The target is a sugar phosphate isomerase/epimerase from Bacillota.

Target sequence: MQVGASSSCFFPLVTEKSLDNVLSLGFKQTEVFFNTSSELEEPFVKQLRKNTDDHGAKVLSVHPFSSALESNCIFAEYERRYDDFISLYQKHFHAAALLGAKNVVIHGSVAVQKRNMSEEFYFDRFASLVELGKKEGVNVCQENVVRFRSQSVDFLKRMRDYLGDDFHMVFDVKQAIRSGYDPFYVADEFKNEITHIHLSDNTPEVDCMPPGRGTFDFKRLFQMMNDADYKGGYVIEIYSKGYDVMNELAFSKQYLDSIKL

Starting minibinder sequence: MPNVLRLVSEEEPSYLYARREGDRFVAVDPGVALTRDELEEMADLILDDADEVSLELADDEADVPKEPADLPRVRDIDEARERVRGFVE

The predicted pose of the binder on its target:
Amino acid sequence: MQVGASSSCFFPLVTEKSLDNVLSLGFKQTEVFFNTSSELEEPFVKQLRKNTDDHGAKVLSVHPFSSALESNCIFAEYERRYDDFISLYQKHFHAAALLGAKNVVIHGSVAVQKRNMSEEFYFDRFASLVELGKKEGVNVCQENVVRFRSQSVDFLKRMRDYLGDDFHMVFDVKQAIRSGYDPFYVADEFKNEITHIHLSDNTPEVDCMPPGRGTFDFKRLFQMMNDADYKGGYVIEIYSKGYDVMNELAFSKQYLDSIKL
Amino acid sequence: MPNVLRLVSEEEPSYLYARREGDRFVAVDPGVALTRDELEEMADLILDDADEVSLELADDEADVPKEPADLPRVRDIDEARERVRGFVE
């Protein structure tokens, strides 16, 4: 199975060096994590695109640096904050289009808030982002994220019912585990709406491990998604914490490349 | 007392860049005014999901490293939490 890696695996290394590292390992698919608003400017984005083109690689998705602000700025009632933050996200959508990426990752609203916004308010605000994404030819995707409303399968089911064909999901294996779910249960429930997947390995005791270092059944996930005619990609998303990220990603790439359906 | 906070998760790539302006705070990128409670909520989201963070507290924005990789790493999350609480107060 040919998989990609996220530039965020090298966080907090600067964006262009993180991407260079992913490409130098021979990954042909990636996700670009932007680190700051100045990196959304066209000259910088076009340089990233040139680098991926020079390596024959595709950018599958864009991840905003501003996910922590989404709860208070996109999914809260202060209308001018919303308008200003939407402008920032339009820059992310345009950057995704310039990279040829089809997906933009959204975390959404934290699960426990001092403000009590309805689910309908959330879904309407998300729908507005989706409409802006369509103008750039990108999917605005809800990720399942622990401590966010999106950690809940029941919430995601209601969101899917509300948004219909406009509902797209990023499935993150470690986030499902952290949220107390069997990741295969979550993937199976949303297999027709998932457009992008974040991979990591785990044991019963530890998550966010390099693929091949734990016991997660990647072949089962790949088979499940293949049976659903999944057209998206898979990117490794792990964070360096005492690991040699270059060597661990090289190992994980070889391990996952060896998995046959 | 510090007027600028940069807090970055090492477990998930999440940012909080803020400066103090009187009795409120401004998220620096983008420029968004936050209440104390909103800043606390964002900081807690980052701190609750991390074993360690990168954290800089400075008197002036010009004194803070521009690159995330240059921010000082704090491997004791309880220490980081206490320093952030001091900034928020």

All structures and binding effects described here are computed predictions, not laboratory measurements.

## Mutant 1: E10->W

E10->W is predicted to leave the binder about as good as before. The loop glutamate rests against the target's P12, and tryptophan does the same. The large ring finds no additional partner, which may be why it adds nothing. E10 stays.

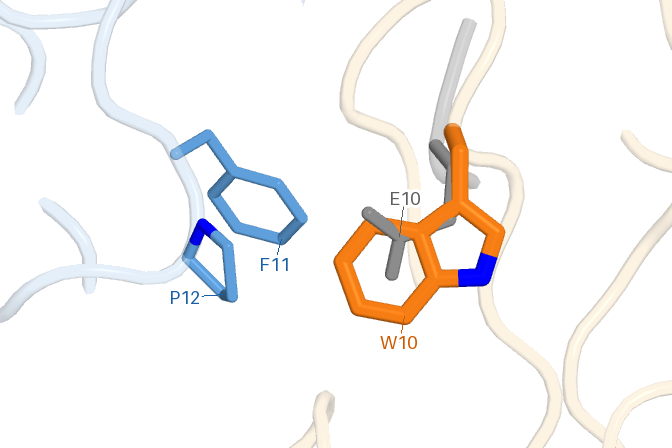
E10->W near target F11 and P12, with the old side chain gray, the new one orange and target residues blue. Only one of the repeated predictions is pictured each time, with dashes for its possible hydrogen bonds; a bond that most other predictions lack is treated as absent in the text.

## Mutant 2: D51->Q

The prediction for D51->Q is affinity-neutral. This loop aspartate forms a salt bridge with the target's K241, and glutamine replaces it with a hydrogen bond to the same lysine. An uncharged polar partner seems to suffice, but brings no advantage, so D51 remains.

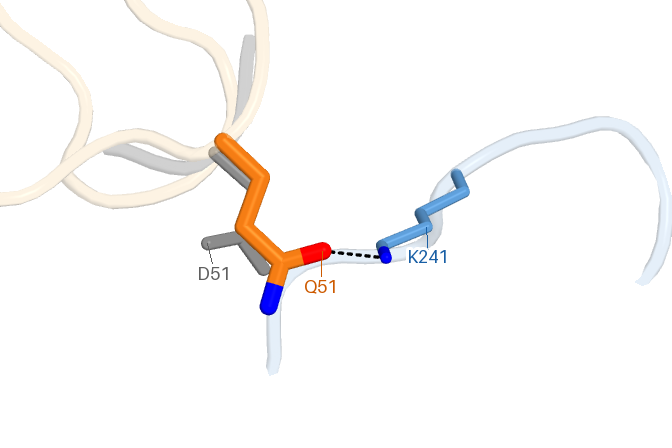
D51->Q beside target K241.

## Mutant 3: E12->H

The binder is changed by E12->H, with no net effect on predicted binding. The loop glutamate hydrogen-bonds to the target's Q175 and pairs with its R178, while histidine only grazes R178 and Y239. The binder's P30 gains contact with target L69, possibly offsetting the loss. The starting design stands.

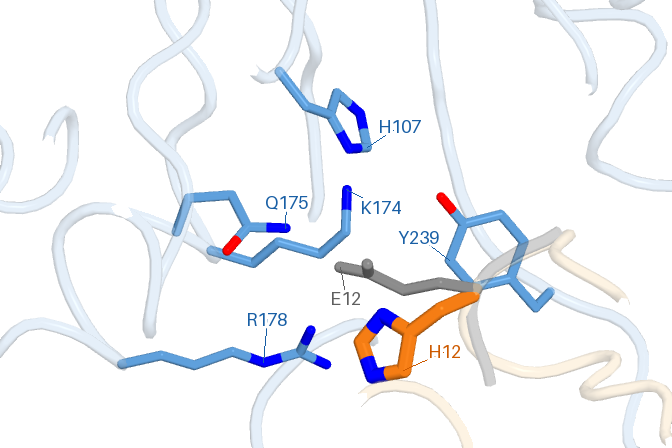
E12->H among target Q175, R178 and Y239.

## Mutant 4: M42->V

I'd call M42->V a winner for predicted binding. From the first helix, both side chains lie against the target's A68 and L69. Elsewhere, binder V32 gains contact with target F85, and the backbone of binder D48 hydrogen-bonds to target R147. The shorter valine may let the surrounding surface settle closer. V42 is carried forward.

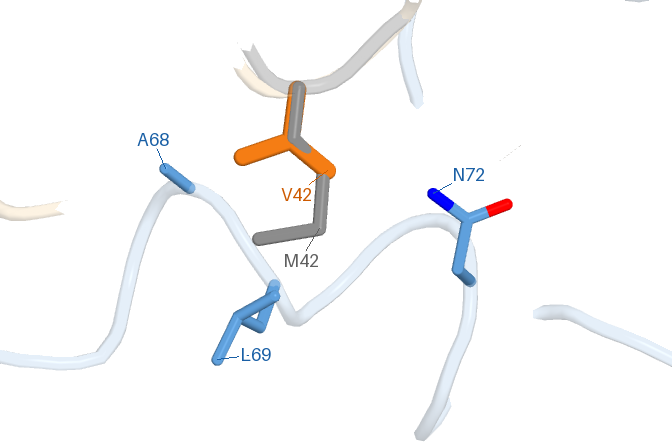
M42->V next to target A68, L69 and N72.

## Mutant 5: Y15->Q

Against the target, the Y15->Q form is predicted to outperform the best design so far. Tyrosine, on the second strand, lies against the target's F11, N35 and F65. Glutamine gives up that packing and has just a hydrogen bond to the N35 backbone.

Binder A27 also loses its packing against target L69, and binder D29 its hydrogen bond to target T36, so the contacts don't readily explain the gain. Perhaps a slim, flexible side chain fits more easily than a ring. Q15 joins V42.

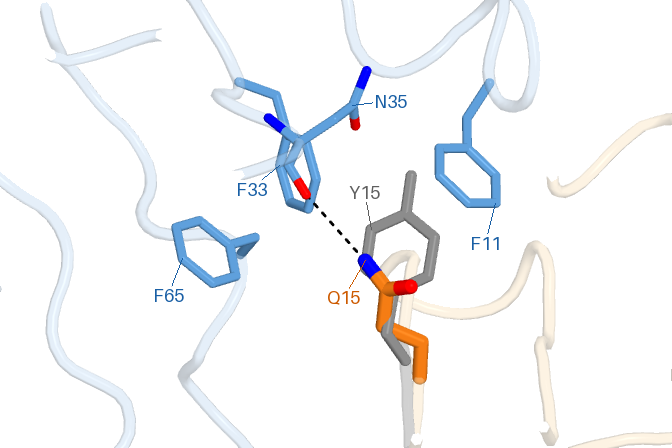
Y15->Q among target F11, F33, N35 and F65.

## Mutant 6: S14->A

The S14->A variant is expected to bind about as well as the best design so far. Neither residue at this second-strand position keeps a consistent contact with the target, so the hydroxyl probably matters little to the interface. S14 stays.

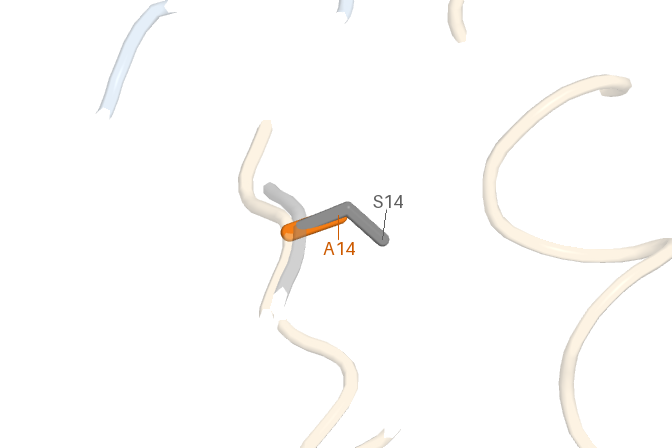
S14->A, with no target residue close enough to show.

## Mutant 7: E12->W

E12->W leaves the binder weaker in the predictions. In the current design, the glutamate touches and hydrogen-bonds to the target's H107, though it lies near the acidic E143 and E237. Tryptophan removes that repulsion but only brushes target H107, Q175, R178 and Y239. It seems to sacrifice a polar contact without finding a snug place for its ring. E12 is retained.

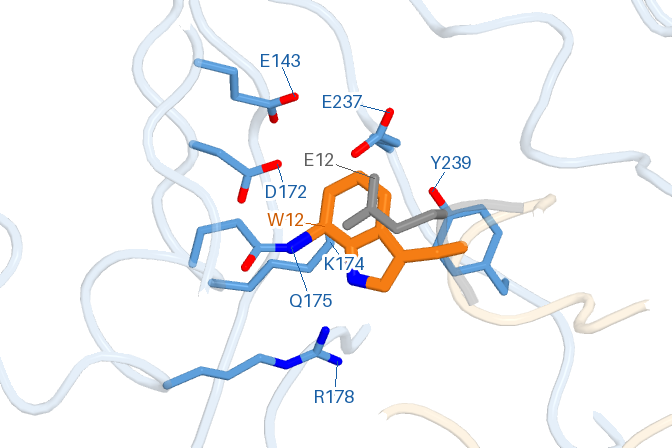
E12->W near target E143, Q175, R178, E237 and Y239.

## Mutant 8: L45->Y

The computed verdict on L45->Y is affinity-reducing. Leucine extends from the first helix into a hydrophobic patch formed by the target's A68, V110 and F148. Tyrosine keeps only F148, suggesting that a long, flat side chain fits this patch less well than a branched one. L45 stays.

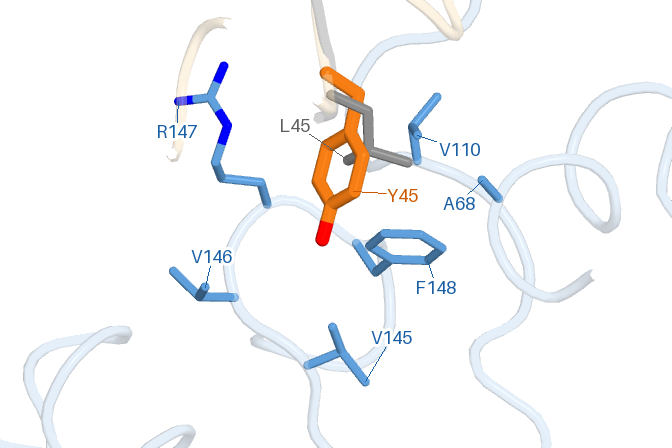
L45->Y facing target A68, V110 and F148.

## Mutant 9: E38->L

The substitution is E38->L, and what follows is a large drop in predicted binding. This first-helix glutamate sits against the target's N72 and forms salt bridges with its R81 and R115. Leucine still touches N72 and R81 but cannot balance either arginine's charge, the likely main cost. Binder V42 and D48 also lose packing against target A68 and R147, respectively. E38 is kept.

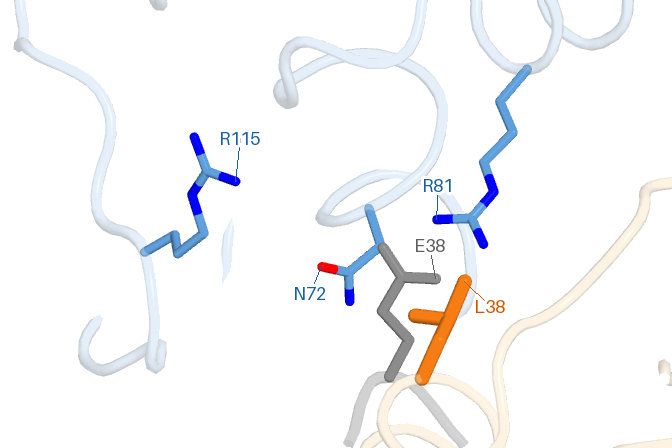
E38->L among target N72, R81 and R115.

## Mutant 10: E52->D

I'd call E52->D neutral for modelled binding. The loop glutamate leans on the target's K241, whereas the shorter aspartate forms a salt bridge with it. Such pairs often gain little because they compete with water, which may apply here. The substitution is not carried forward.

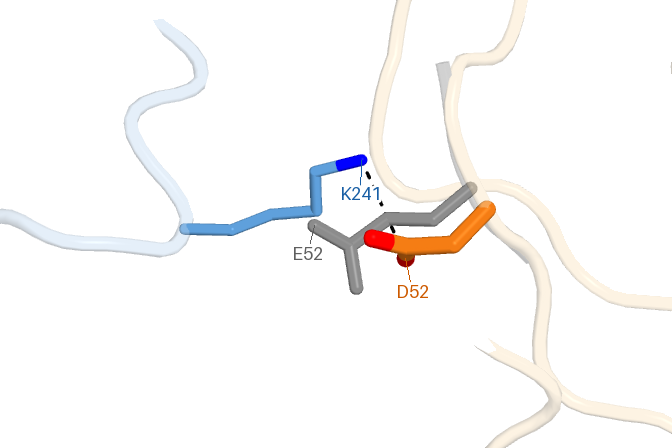
E52->D beside target K241.

## Mutant 11: Q15->W

The Q15->W form is predicted to perform worse than the best design so far. Tryptophan preserves the hydrogen bond to the target's N35 backbone and adds contact with its F11 and F65. Tyrosine also touches those phenylalanines and also trails glutamine, so I infer that aromatic bulk costs more here than its packing returns. Q15 stays.

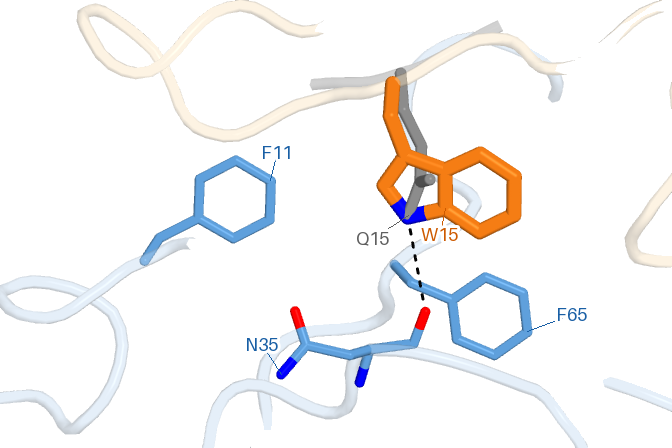
Q15->W near target F11, N35 and F65.

## Mutant 12: E11->I

The E11->I variant is expected to bind less tightly than the best design so far. The loop glutamate forms salt bridges with the target's R178 and K241 and rests on its Y239. Isoleucine merely skims Y239, apparently offering too little packing to replace the charge pairs. E11 remains.

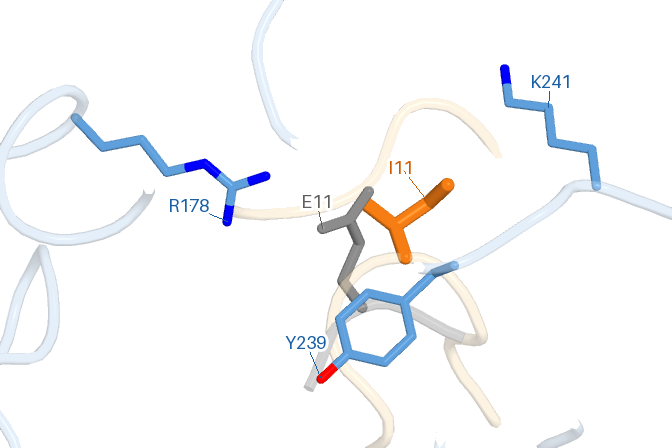
E11->I among target R178, Y239 and K241.

## Mutant 13: L34->W

L34->W leaves a much weaker binder, according to the prediction. Leucine, on the fourth strand, makes only glancing contact with the target's L69, C73 and R81. Tryptophan presses against L69 and C73, but binder E41 loses its hydrogen bond to target N72, and binder V42 its contact with target A68. The ring may wedge the binder's helix away from the target. L34 stays.

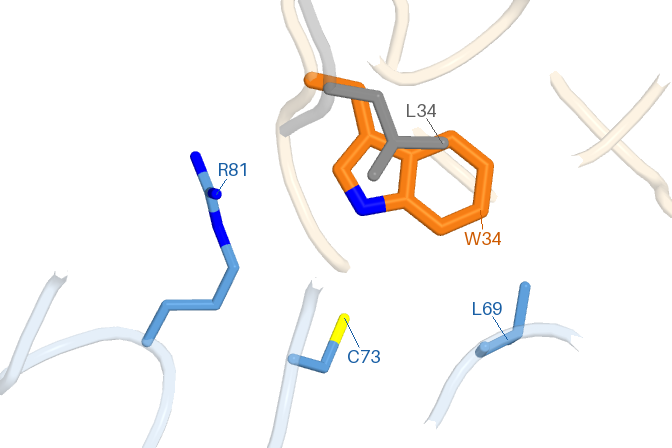
L34->W next to target L69, C73 and R81.

## Mutant 14: E41->I

E41->I comes out as affinity-reducing in the model. This first-helix glutamate hydrogen-bonds to the target's N72 while touching its V110. Isoleucine keeps only the V110 contact, and binder D48 stops packing against target R147. The missing hydrogen bond is a plausible cause, and E41 is retained.

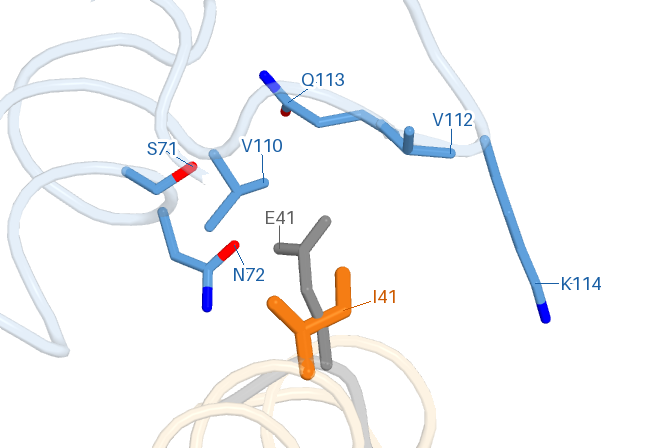
E41->I near target N72, V110, V112 and K114.

## Mutant 15: E12->H

The binder is changed by E12->H again, now with V42 and Q15 present, and predicted binding suffers. Histidine trades the glutamate's packing and hydrogen bond with target H107 for a hydrogen bond to target R178. The same substitution is neutral in the starting design, where E12 has different partners, so its cost seems to depend on how the loop sits. E12 stays.

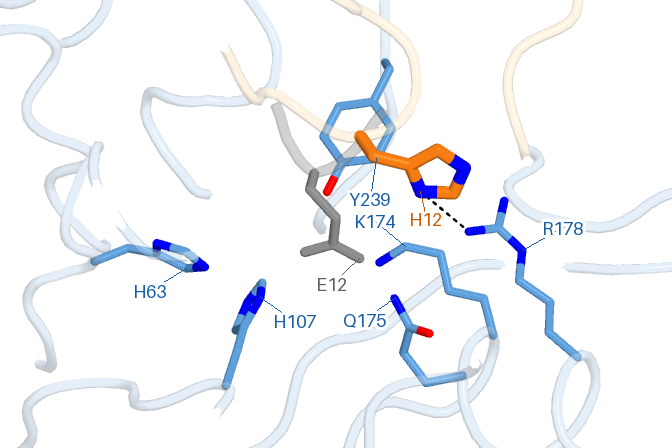
E12->H among target H107, Q175, R178 and Y239.

## Mutant 16: A27->V

I'd call A27->V a predicted winner. Alanine, on the third strand, hardly reaches the target's L69, while valine sits against it. The extra methyl groups probably fill a small hydrophobic gap, and the gain comes despite binder E11 losing its salt bridge to target K241. V27 is kept.

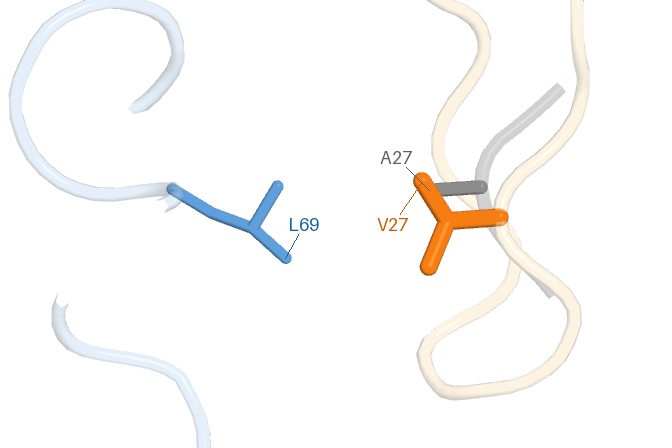
A27->V beside target L69.

## The best design and what the target favors

The best design overall is Y15->Q + A27->V + M42->V. It is predicted to bind far better than the start, and its interface is modelled with confidence.

Final sequence: MPNVLRLVSEEEPSQLYARREGDRFVVVDPGVALTRDELEEVADLILDDADEVSLELADDEADVPKEPADLPRVRDIDEARERVRGFVE

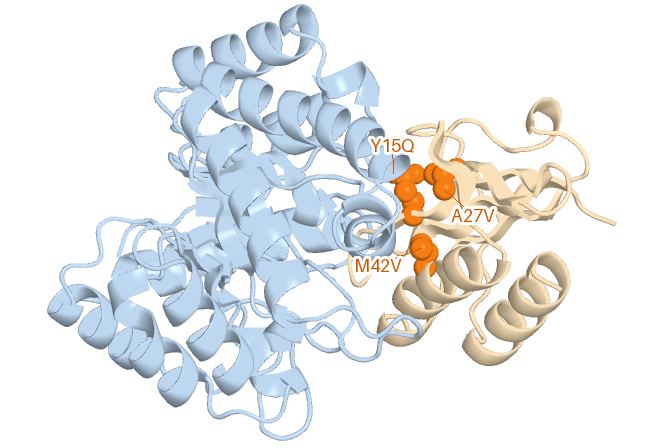
The final complex, with the target pale blue, the binder pale orange and the side chains of Q15, V27 and V42 as orange spheres.

The predictions favor modestly sized aliphatic side chains around the target's A68 and L69: valine at binder positions 27 and 42, and leucine at 34 and at 45, which also reaches target V110 and F148. At binder position 15, they prefer glutamine bonded to the target's N35 backbone. Further packing, untested by substitution, comes from binder P13 against target F11, F33 and Y239, and binder P30 against target F85 and L88.

Around that core, the predictions favor glutamates, above all binder E38 facing target R81 and R115. Binder E41 is preferred opposite target N72, as are binder E11 and E12 near target R178. Binder positions 10, 14, 51 and 52 tolerate the substitutions tried.

The changes to avoid, by these predictions, are hydrophobic replacements for the glutamates at 11, 38 and 41, histidine or tryptophan at 12, and large aromatics at 15, 34 and 45, even where a ring adds contacts of its own.